Client: How does this nanobody sit on its target, a bacterial DUF192 domain-containing protein?

Target: MLFIYPQEQNLSFWMKNTKIPLSIAFINSEEIITQIDSMTPYSLMSHTSKEKVKYALEMEQGWFSKNGIEVGNKVDLSPEIRSLKTE

Starting nanobody: EVQLVESGGGLVRAGGSLRLSCAASLRYYTFSDYVFGWFRQDPGKEREFVAAIDWSDGDTSYPDSVKGRFTISKDNARNAVYLQMNNLKPEDTAVYYCAVNRGGRLTANDYDYWGQGTQVTVSS

Computed backbone of the complex, before any changes:
Amino acid sequence: MLFIYPQEQNLSFWMKNTKIPLSIAFINSEEIITQIDSMTPYSLMSHTSKEKVKYALEMEQGWFSKNGIEVGNKVDLSPEIRSLKTE
Amino acid sequence: EVQLVESGGGLVRAGGSLRLSCAASLRYYTFSDYVFGWFRQDPGKEREFVAAIDWSDGDTSYPDSVKGRFTISKDNARNAVYLQMNNLKPEDTAVYYCAVNRGGRLTANDYDYWGQGTQVTVSS
């Protein structure tokens, strides 16, 4: 799932009420991944971005590794998703 | 209508303790639908997540910067949320805000209602 925020800021997430293992990528306004965290089901641990970022992308745990995606990579976020933020 | 009023801020020496209070009034709303949060802000910076409590079950979350030193709690009878801050450090100096959110996220922009803030100053 993709979360879009109006400006760069520190983002914080937890896994309360989430039953499947996820990973979260924190992504800056230049679409560069600055951090990837693994998140345990039902955990109350706060996953906070260390840098100010604009996007968070949640995927099943292991998805980033399987696709060769790591910190420092540029990602192509959908143009349709970017155009929705102006509404 | 939602109203949040913080109190309990002040000046304290490093290593000291303070307890902040947030009195809440949620006209036409059920408290159990909300996650309550504490945030703090230095002048010219964004608000930093400090603590959250889910009113429905008392589950809490903290960032590493305060874990083990700060404790969030609630009092159903008084419609209040508290932040107990122990072993305070000069870097804890900030305006502290209480906020509420109906969603399951902890980021400041996900909080719909905010108090006016209370100043905490930690001197070395």
């Amino acid at each position: 799932m993709l979360f879009i925020y109006p400006q760069e800021q520190n983002l914080s997430f937890w896994m309360k009420n989430t039953k499947i293992p996820l990973s979260i990528a924190f992504i800056n306004s230049e679409e560069i991944i600055t951090q990837i965290d693994s998140m345990t089901p039902y955990s109350l641990m706060s996953h906070t971005s260390k840098e100010k970022v604009k996007y968070a992308l949640e995927m099943e745990q292991g998805w980033f590794s399987k696709n060769g995606i790591e910190v420092g990579n540029k990602v192509d976020l959908s143009p349709e998703i970017r155009s929705l933020k102006t509404e | 209508e939602v109203q949040l009023v913080e109190s309990g801020g002040g000046l304290v020496r490093a290593g000291g303790s303070l307890r902040l209070s947030c009195a809440a009034s949620l006209r036409y709303y059920t408290f159990s639908d909300y996650v309550f949060g504490w945030f703090r802000q230095d002048p010219g910076k964004e608000r930093e997540f400090v603590a959250a409590i889910d009113w429905s079950d008392g589950d809490t979350s903290y960032p590493d910067s305060v874990k083990g030193r700060f404790t969030i709690s609630k009092d159903n009878a008084r419609n209040a949320v508290y932040l107990q801050m122990n072993n305070l450090k000069p870097e804890d100096t900030a305006v502290y805000y209480c906020a509420v959110n109906r969603g399951g996220r902890l980021t400041a922009n996900d909080y719909d209602y905010w108090g006016q803030g209370t100043q905490v100053t930690v001197s070395s």

Consultant: Every structure and outcome here is computed, not measured, and numbering runs sequentially along each chain. The binder's CDR3 lies along a target loop, pairing backbones with Ser12 and touching Phe13 and Trp14, while its Asp110 hydrogen-bonds to target Tyr5. In CDR2, Asp54, Asp57 and Asp59 form salt bridges with target Lys16.

Client: Real talk, is Ala108→Leu in CDR3 bad news for binding?

Consultant: No, predicted binding rises sharply. Alanine has no steady contact, whereas leucine nestles against target Ser12, Phe13 and Trp14 and pairs backbones with Ser12. The pose shifts too, so the gain may reflect both added hydrophobic contact and a reseated loop. This mutant becomes the reference.

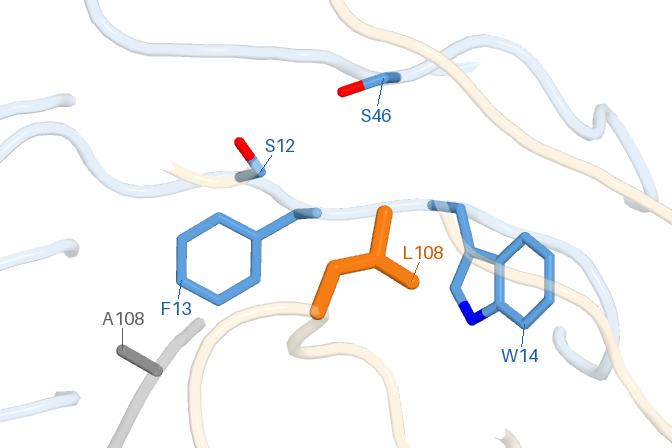
Ala108→Leu near target Ser12, Phe13 and Trp14, with the old binder laid onto the new pose, the old side chain gray, the new orange and target residues blue. The close-ups each come from a single predicted structure, whose polar contacts are dashed; only those that persist from model to model count as bonds in the text.

Client: Would Thr107→Ser be considered affinity-maturing?

Consultant: No, it badly erodes predicted affinity. Threonine hydrogen-bonds to target Tyr5 and touches Phe13. Serine keeps the hydroxyl, yet no reliable pose emerges. The missing methyl may matter with these particular neighbors.

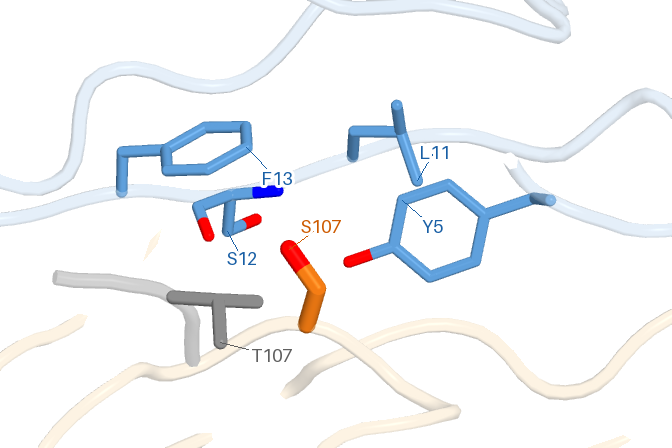
Thr107→Ser laid onto the earlier pose, near target Tyr5 and Phe13.

Client: If Thr30→Ser + Thr107→Asn + Asp110→Ile were built, would it beat the reference?

Consultant: Probably not; it is predicted to fall far short, with no dependable placement. Thr30 in CDR1 has no steady contact, while Thr107 and Asp110 both hydrogen-bond to target Tyr5. That makes them likelier suspects, though this mutant cannot separate them.

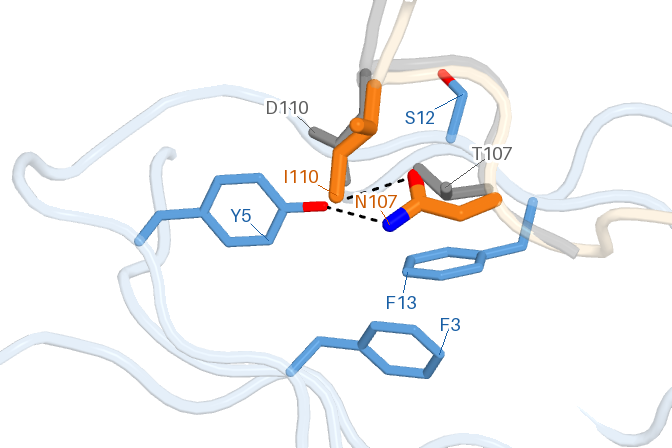
Thr107→Asn and Asp110→Ile near target Phe3, Tyr5 and Phe13.

Client: Is Asp110→Ile alone expected to increase affinity?

Consultant: No; a large decrease is expected, and the pose becomes uncertain. Isoleucine cannot replace aspartate's hydrogen bond to target Tyr5. This substitution could by itself account for the preceding loss.

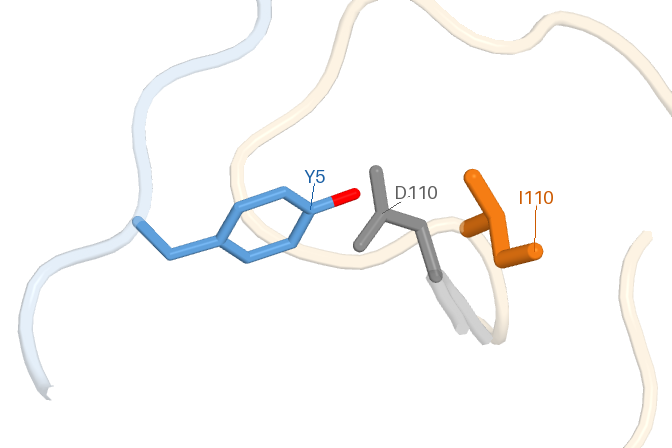
Asp110→Ile laid onto the earlier pose, beside target Tyr5.

Client: Is Leu108→Arg bad news?

Consultant: Yes, predicted binding suffers heavily, with no convincing arrangement. Leucine lies against target Phe13 and Trp14, where a long, charged side chain is presumably hard to accommodate.

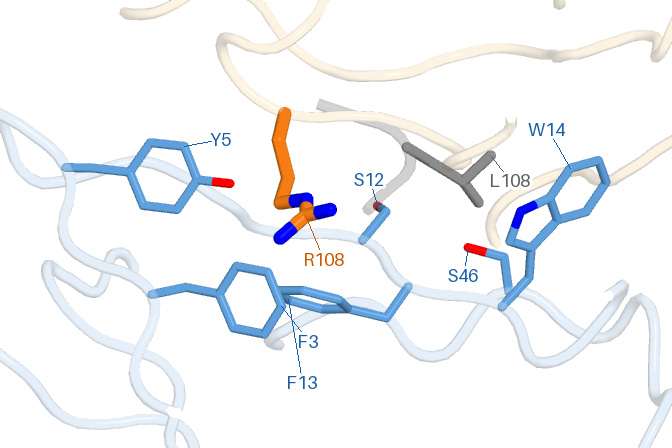
Leu108→Arg laid onto the earlier pose, near target Ser12, Phe13 and Trp14.

Client: Would Leu108→Tyr mature affinity?

Consultant: No, modelled affinity drops steeply and the binder finds no settled position. Taken with alanine and arginine, this suggests the spot by target Trp14 suits a medium-sized aliphatic group better than something tiny, charged or bulky.

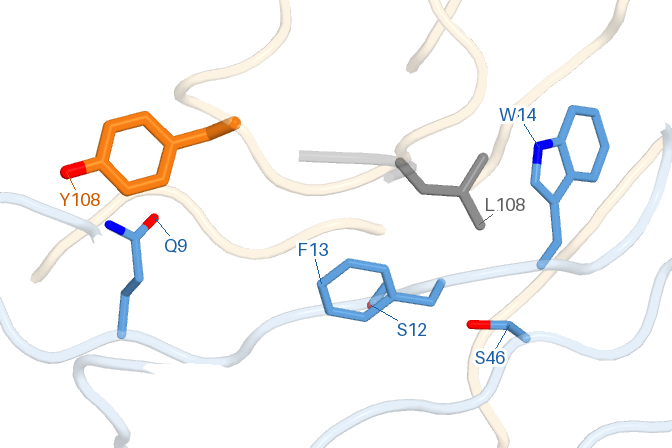
Leu108→Tyr laid onto the earlier pose, near target Ser12, Phe13 and Trp14.

Client: Would an Asp110→Pro mutant outdo the reference?

Consultant: Probably not; it ranks far lower, without a trustworthy pose. Like isoleucine, proline gives up the hydrogen bond to target Tyr5, and it may also constrain the CDR3 backbone.

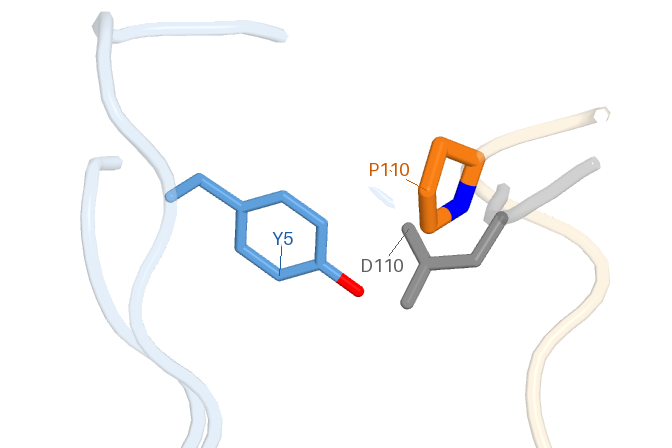
Asp110→Pro beside target Tyr5.

Client: Should Gly104→Leu + Leu106→Glu + Thr107→Asn increase affinity?

Consultant: No; a decrease is expected. Leu104 makes fuller contact with target Asn17, and Asn107 keeps the Tyr5 hydrogen bond. Position 106, however, trades contact with target Phe3 and Phe13 for a hydrogen bond to Thr18 and puts a negative charge near Glu58. Repulsion is a plausible cause, though not isolated.

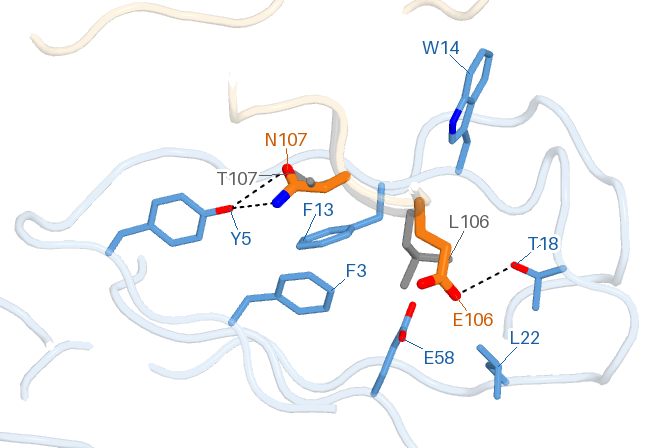
Leu106→Glu and Thr107→Asn near target Phe3, Tyr5, Thr18 and Glu58.

Client: Does Asp57→Trp in CDR2 spell trouble?

Consultant: Yes, predicted binding suffers greatly, and no clear docking remains. A bulky neutral ring cannot reproduce aspartate's salt bridge with target Lys16, which suggests that charge matters.

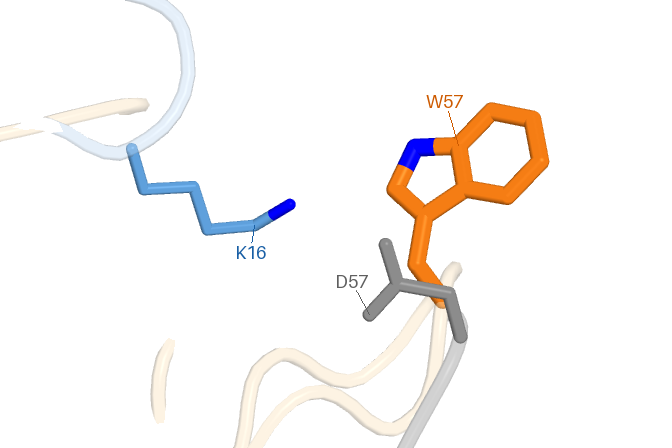
Asp57→Trp beside target Lys16.

Client: Would Asp110→Arg count as affinity maturation?

Consultant: No, it erodes predicted affinity, though less than isoleucine or proline. Arginine touches target Glu87 and abandons Tyr5, apparently a poor exchange.

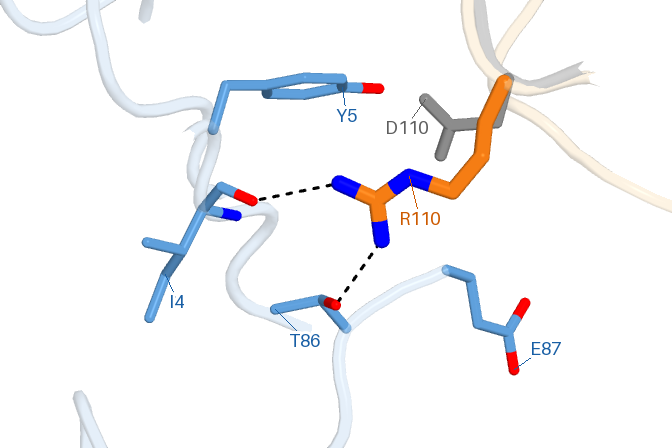
Asp110→Arg near target Tyr5 and Glu87.

Client: If Asp59→Gly + Ser61→Asp + Arg105→Tyr were made, would it come out ahead?

Consultant: Probably not; it is predicted to trail badly, with its placement unresolved. In the reference, Asp59 bridges to target Lys16, Ser61 hydrogen-bonds to the backbone of Leu44 and Ser46, and Arg105's backbone bonds to Trp14. Glycine removes the bridge and aspartate lacks serine's donor hydroxyl, but the blame cannot be apportioned.

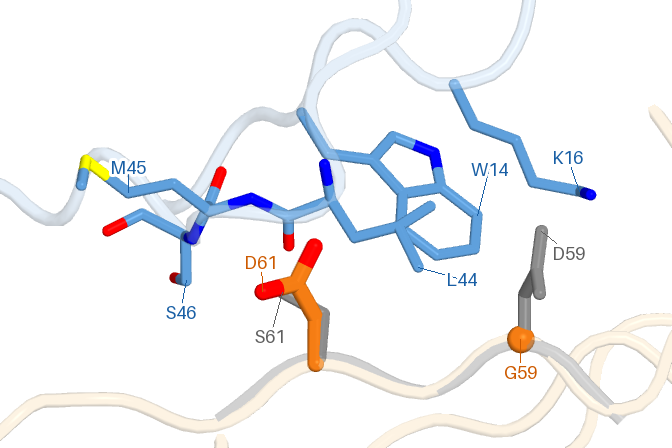
Ser61→Asp and Asp59→Gly laid onto the earlier pose, near target Lys16, Leu44 and Ser46.

Client: Is Val35→Ala in CDR1 expected to raise affinity?

Consultant: No; a large fall is expected, with no credible pose. Valine only grazes target Trp14, so its contacts hardly explain this. It may help support the binding loops.

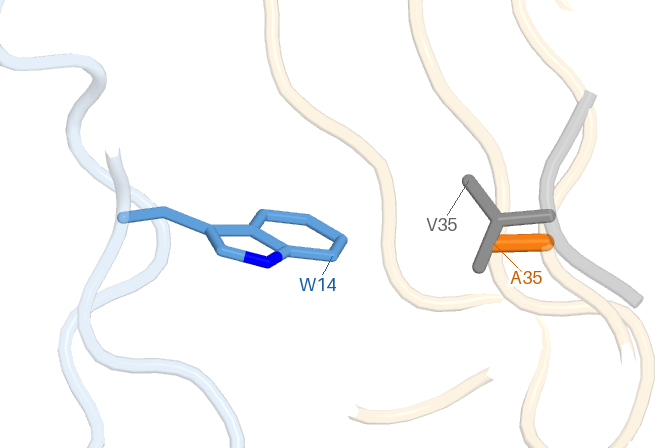
Val35→Ala beside target Trp14.

Client: Is Thr60→Ser + Leu106→Lys + Thr107→Ser bad for binding?

Consultant: No, predicted binding rises, making this the new reference. Lys106 loses contact with target Phe13 but keeps Phe3 and its backbone pairing with Trp14, and adds a salt bridge to Glu58. Ser107 preserves threonine's contacts, and position 60 stays peripheral. The bridge is the likeliest contributor, though not isolated. Thr107→Ser fares badly alone, so its effect evidently depends on context.

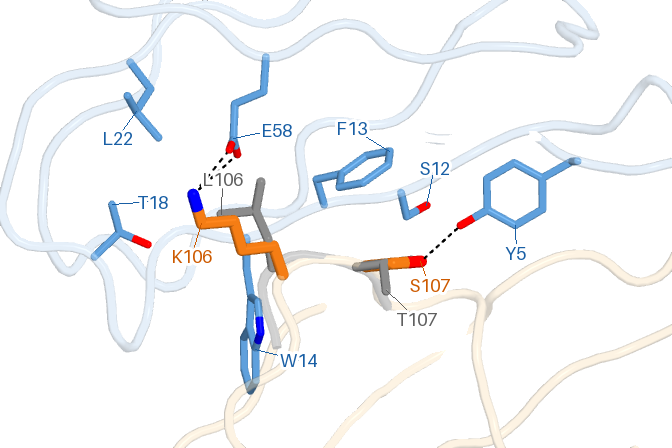
Leu106→Lys and Thr107→Ser near target Tyr5, Phe13, Trp14 and Glu58.

Client: Would Thr30→Ser + Val35→Ile + Asn101→Gln be affinity-maturing?

Consultant: No, predicted affinity stays about flat, so the reference stands. Isoleucine rests against target Trp14 as valine now does, and positions 30 and 101 make no steady contact. Binder Lys106 gains a hydrogen bond to target Thr18, without evident net benefit.

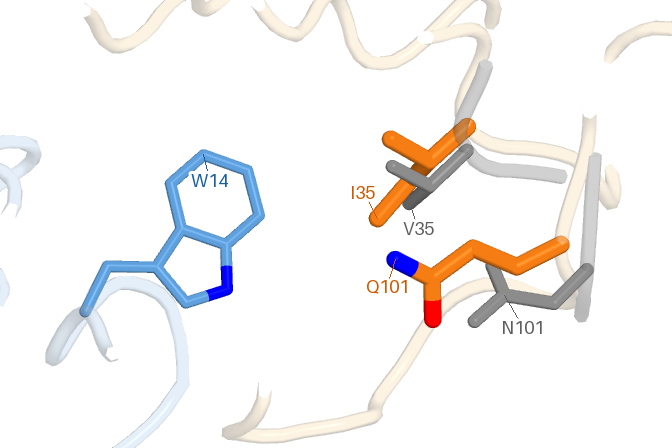
Val35→Ile and Asn101→Gln, with target Trp14.

Client: Would Tyr34→Phe + Asn101→Gln + Tyr111→Met beat the reference?

Consultant: Most likely, yes, by a wide predicted margin, and all three carry forward. None touches the target steadily before or after, so direct contacts don't explain it. Elsewhere, Gly104's backbone gains a hydrogen bond to target Asn17 and Ser107 reaches Phe3, while Leu108 loses Phe13. These CDR1 and CDR3 substitutions may reshape the loops together.

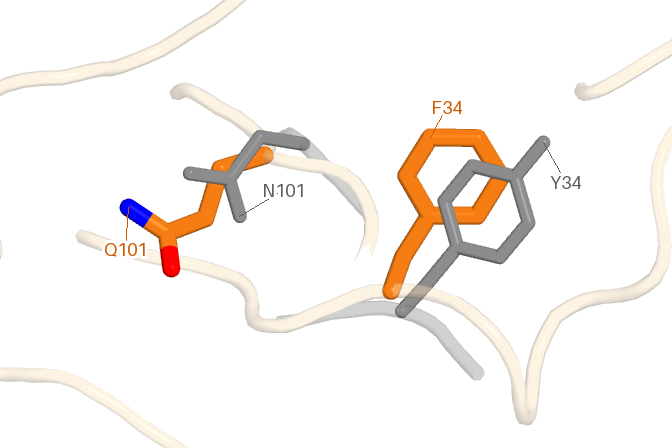
Tyr34→Phe and Asn101→Gln, with no target residue close enough to draw.

Client: Is Asp57→Tyr + Lys106→Ile + Ser107→Met expected to improve affinity?

Consultant: No; a large decrease is expected. Ile106 adds contact with target Phe13 and Met15, and Met107 with Leu11. But the salt bridges from 57 to target Lys16 and from 106 to Glu58 vanish, as does the hydrogen bond from 107 to Tyr5. Extra hydrophobic contact seemingly cannot repay those combined losses.

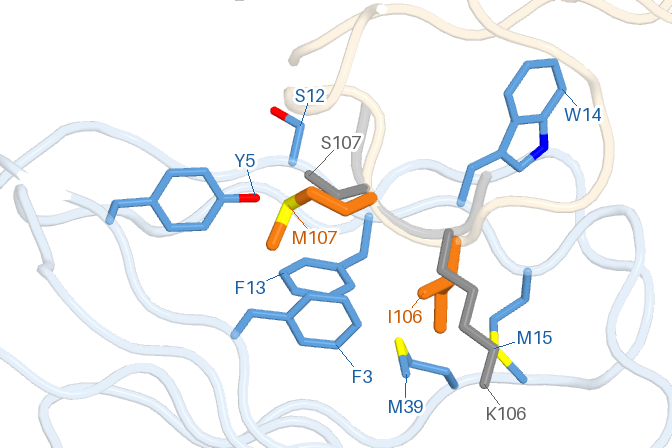
Lys106→Ile and Ser107→Met near target Phe3, Tyr5, Phe13 and Met15.

Client: Does Asn109→Tyr in CDR3 hurt binding?

Consultant: Yes, predicted binding suffers. Asparagine hydrogen-bonds to the backbone of target Asn10 and Ser12; tyrosine merely leans against that stretch. Binder Gly104 also loses its bond to target Asn17. The small amide probably helps hold CDR3 in place.

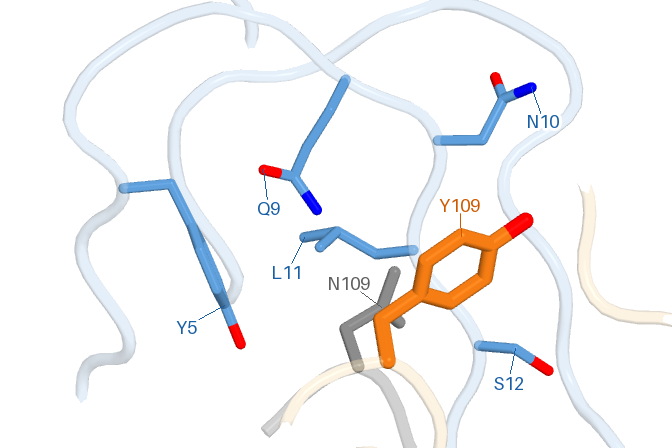
Asn109→Tyr near target Asn10, Leu11 and Ser12.

Client: Which design is best overall?

Consultant: The one carrying Tyr34→Phe + Thr60→Ser + Asn101→Gln + Leu106→Lys + Thr107→Ser + Ala108→Leu + Tyr111→Met. Its predicted binding is far better than the start's, with a confidently modelled interface.

Final sequence: EVQLVESGGGLVRAGGSLRLSCAASLRYYTFSDFVFGWFRQDPGKEREFVAAIDWSDGDSSYPDSVKGRFTISKDNARNAVYLQMNNLKPEDTAVYYCAVQRGGRKSLNDMDYWGQGTQVTVSS

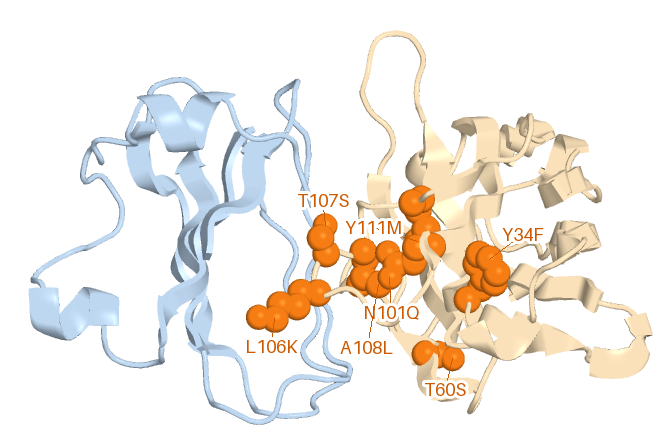
The final complex, with the target pale blue, the binder pale orange and side chains that differ from the start as orange spheres.

Client: What does this target want from a binder?

Consultant: The predictions favor a CDR3 that pairs backbones with target Ser12 and Trp14, with leucine at 108 against Trp14 and asparagine at 109 bonding to the target's backbone. Target Tyr5 wants hydrogen-bond partners: aspartate at 110 and a small polar residue at 107, where serine succeeds only alongside other substitutions.

They also favor complementary charges, with aspartates at 54, 57 and 59 around target Lys16 and lysine at 106 facing Glu58. The best design keeps Ser61 against the target backbone and valine at 35, where isoleucine appears tolerated, and carries Phe34, Gln101 and Met111 as a set away from the contact surface.

They argue against aromatics at 57, 108 or 109, arginine at 108, alanine at 35, replacing Asp110, and probably an acid at 106. Above all, they discourage trading salt bridges and hydrogen bonds for hydrophobic bulk.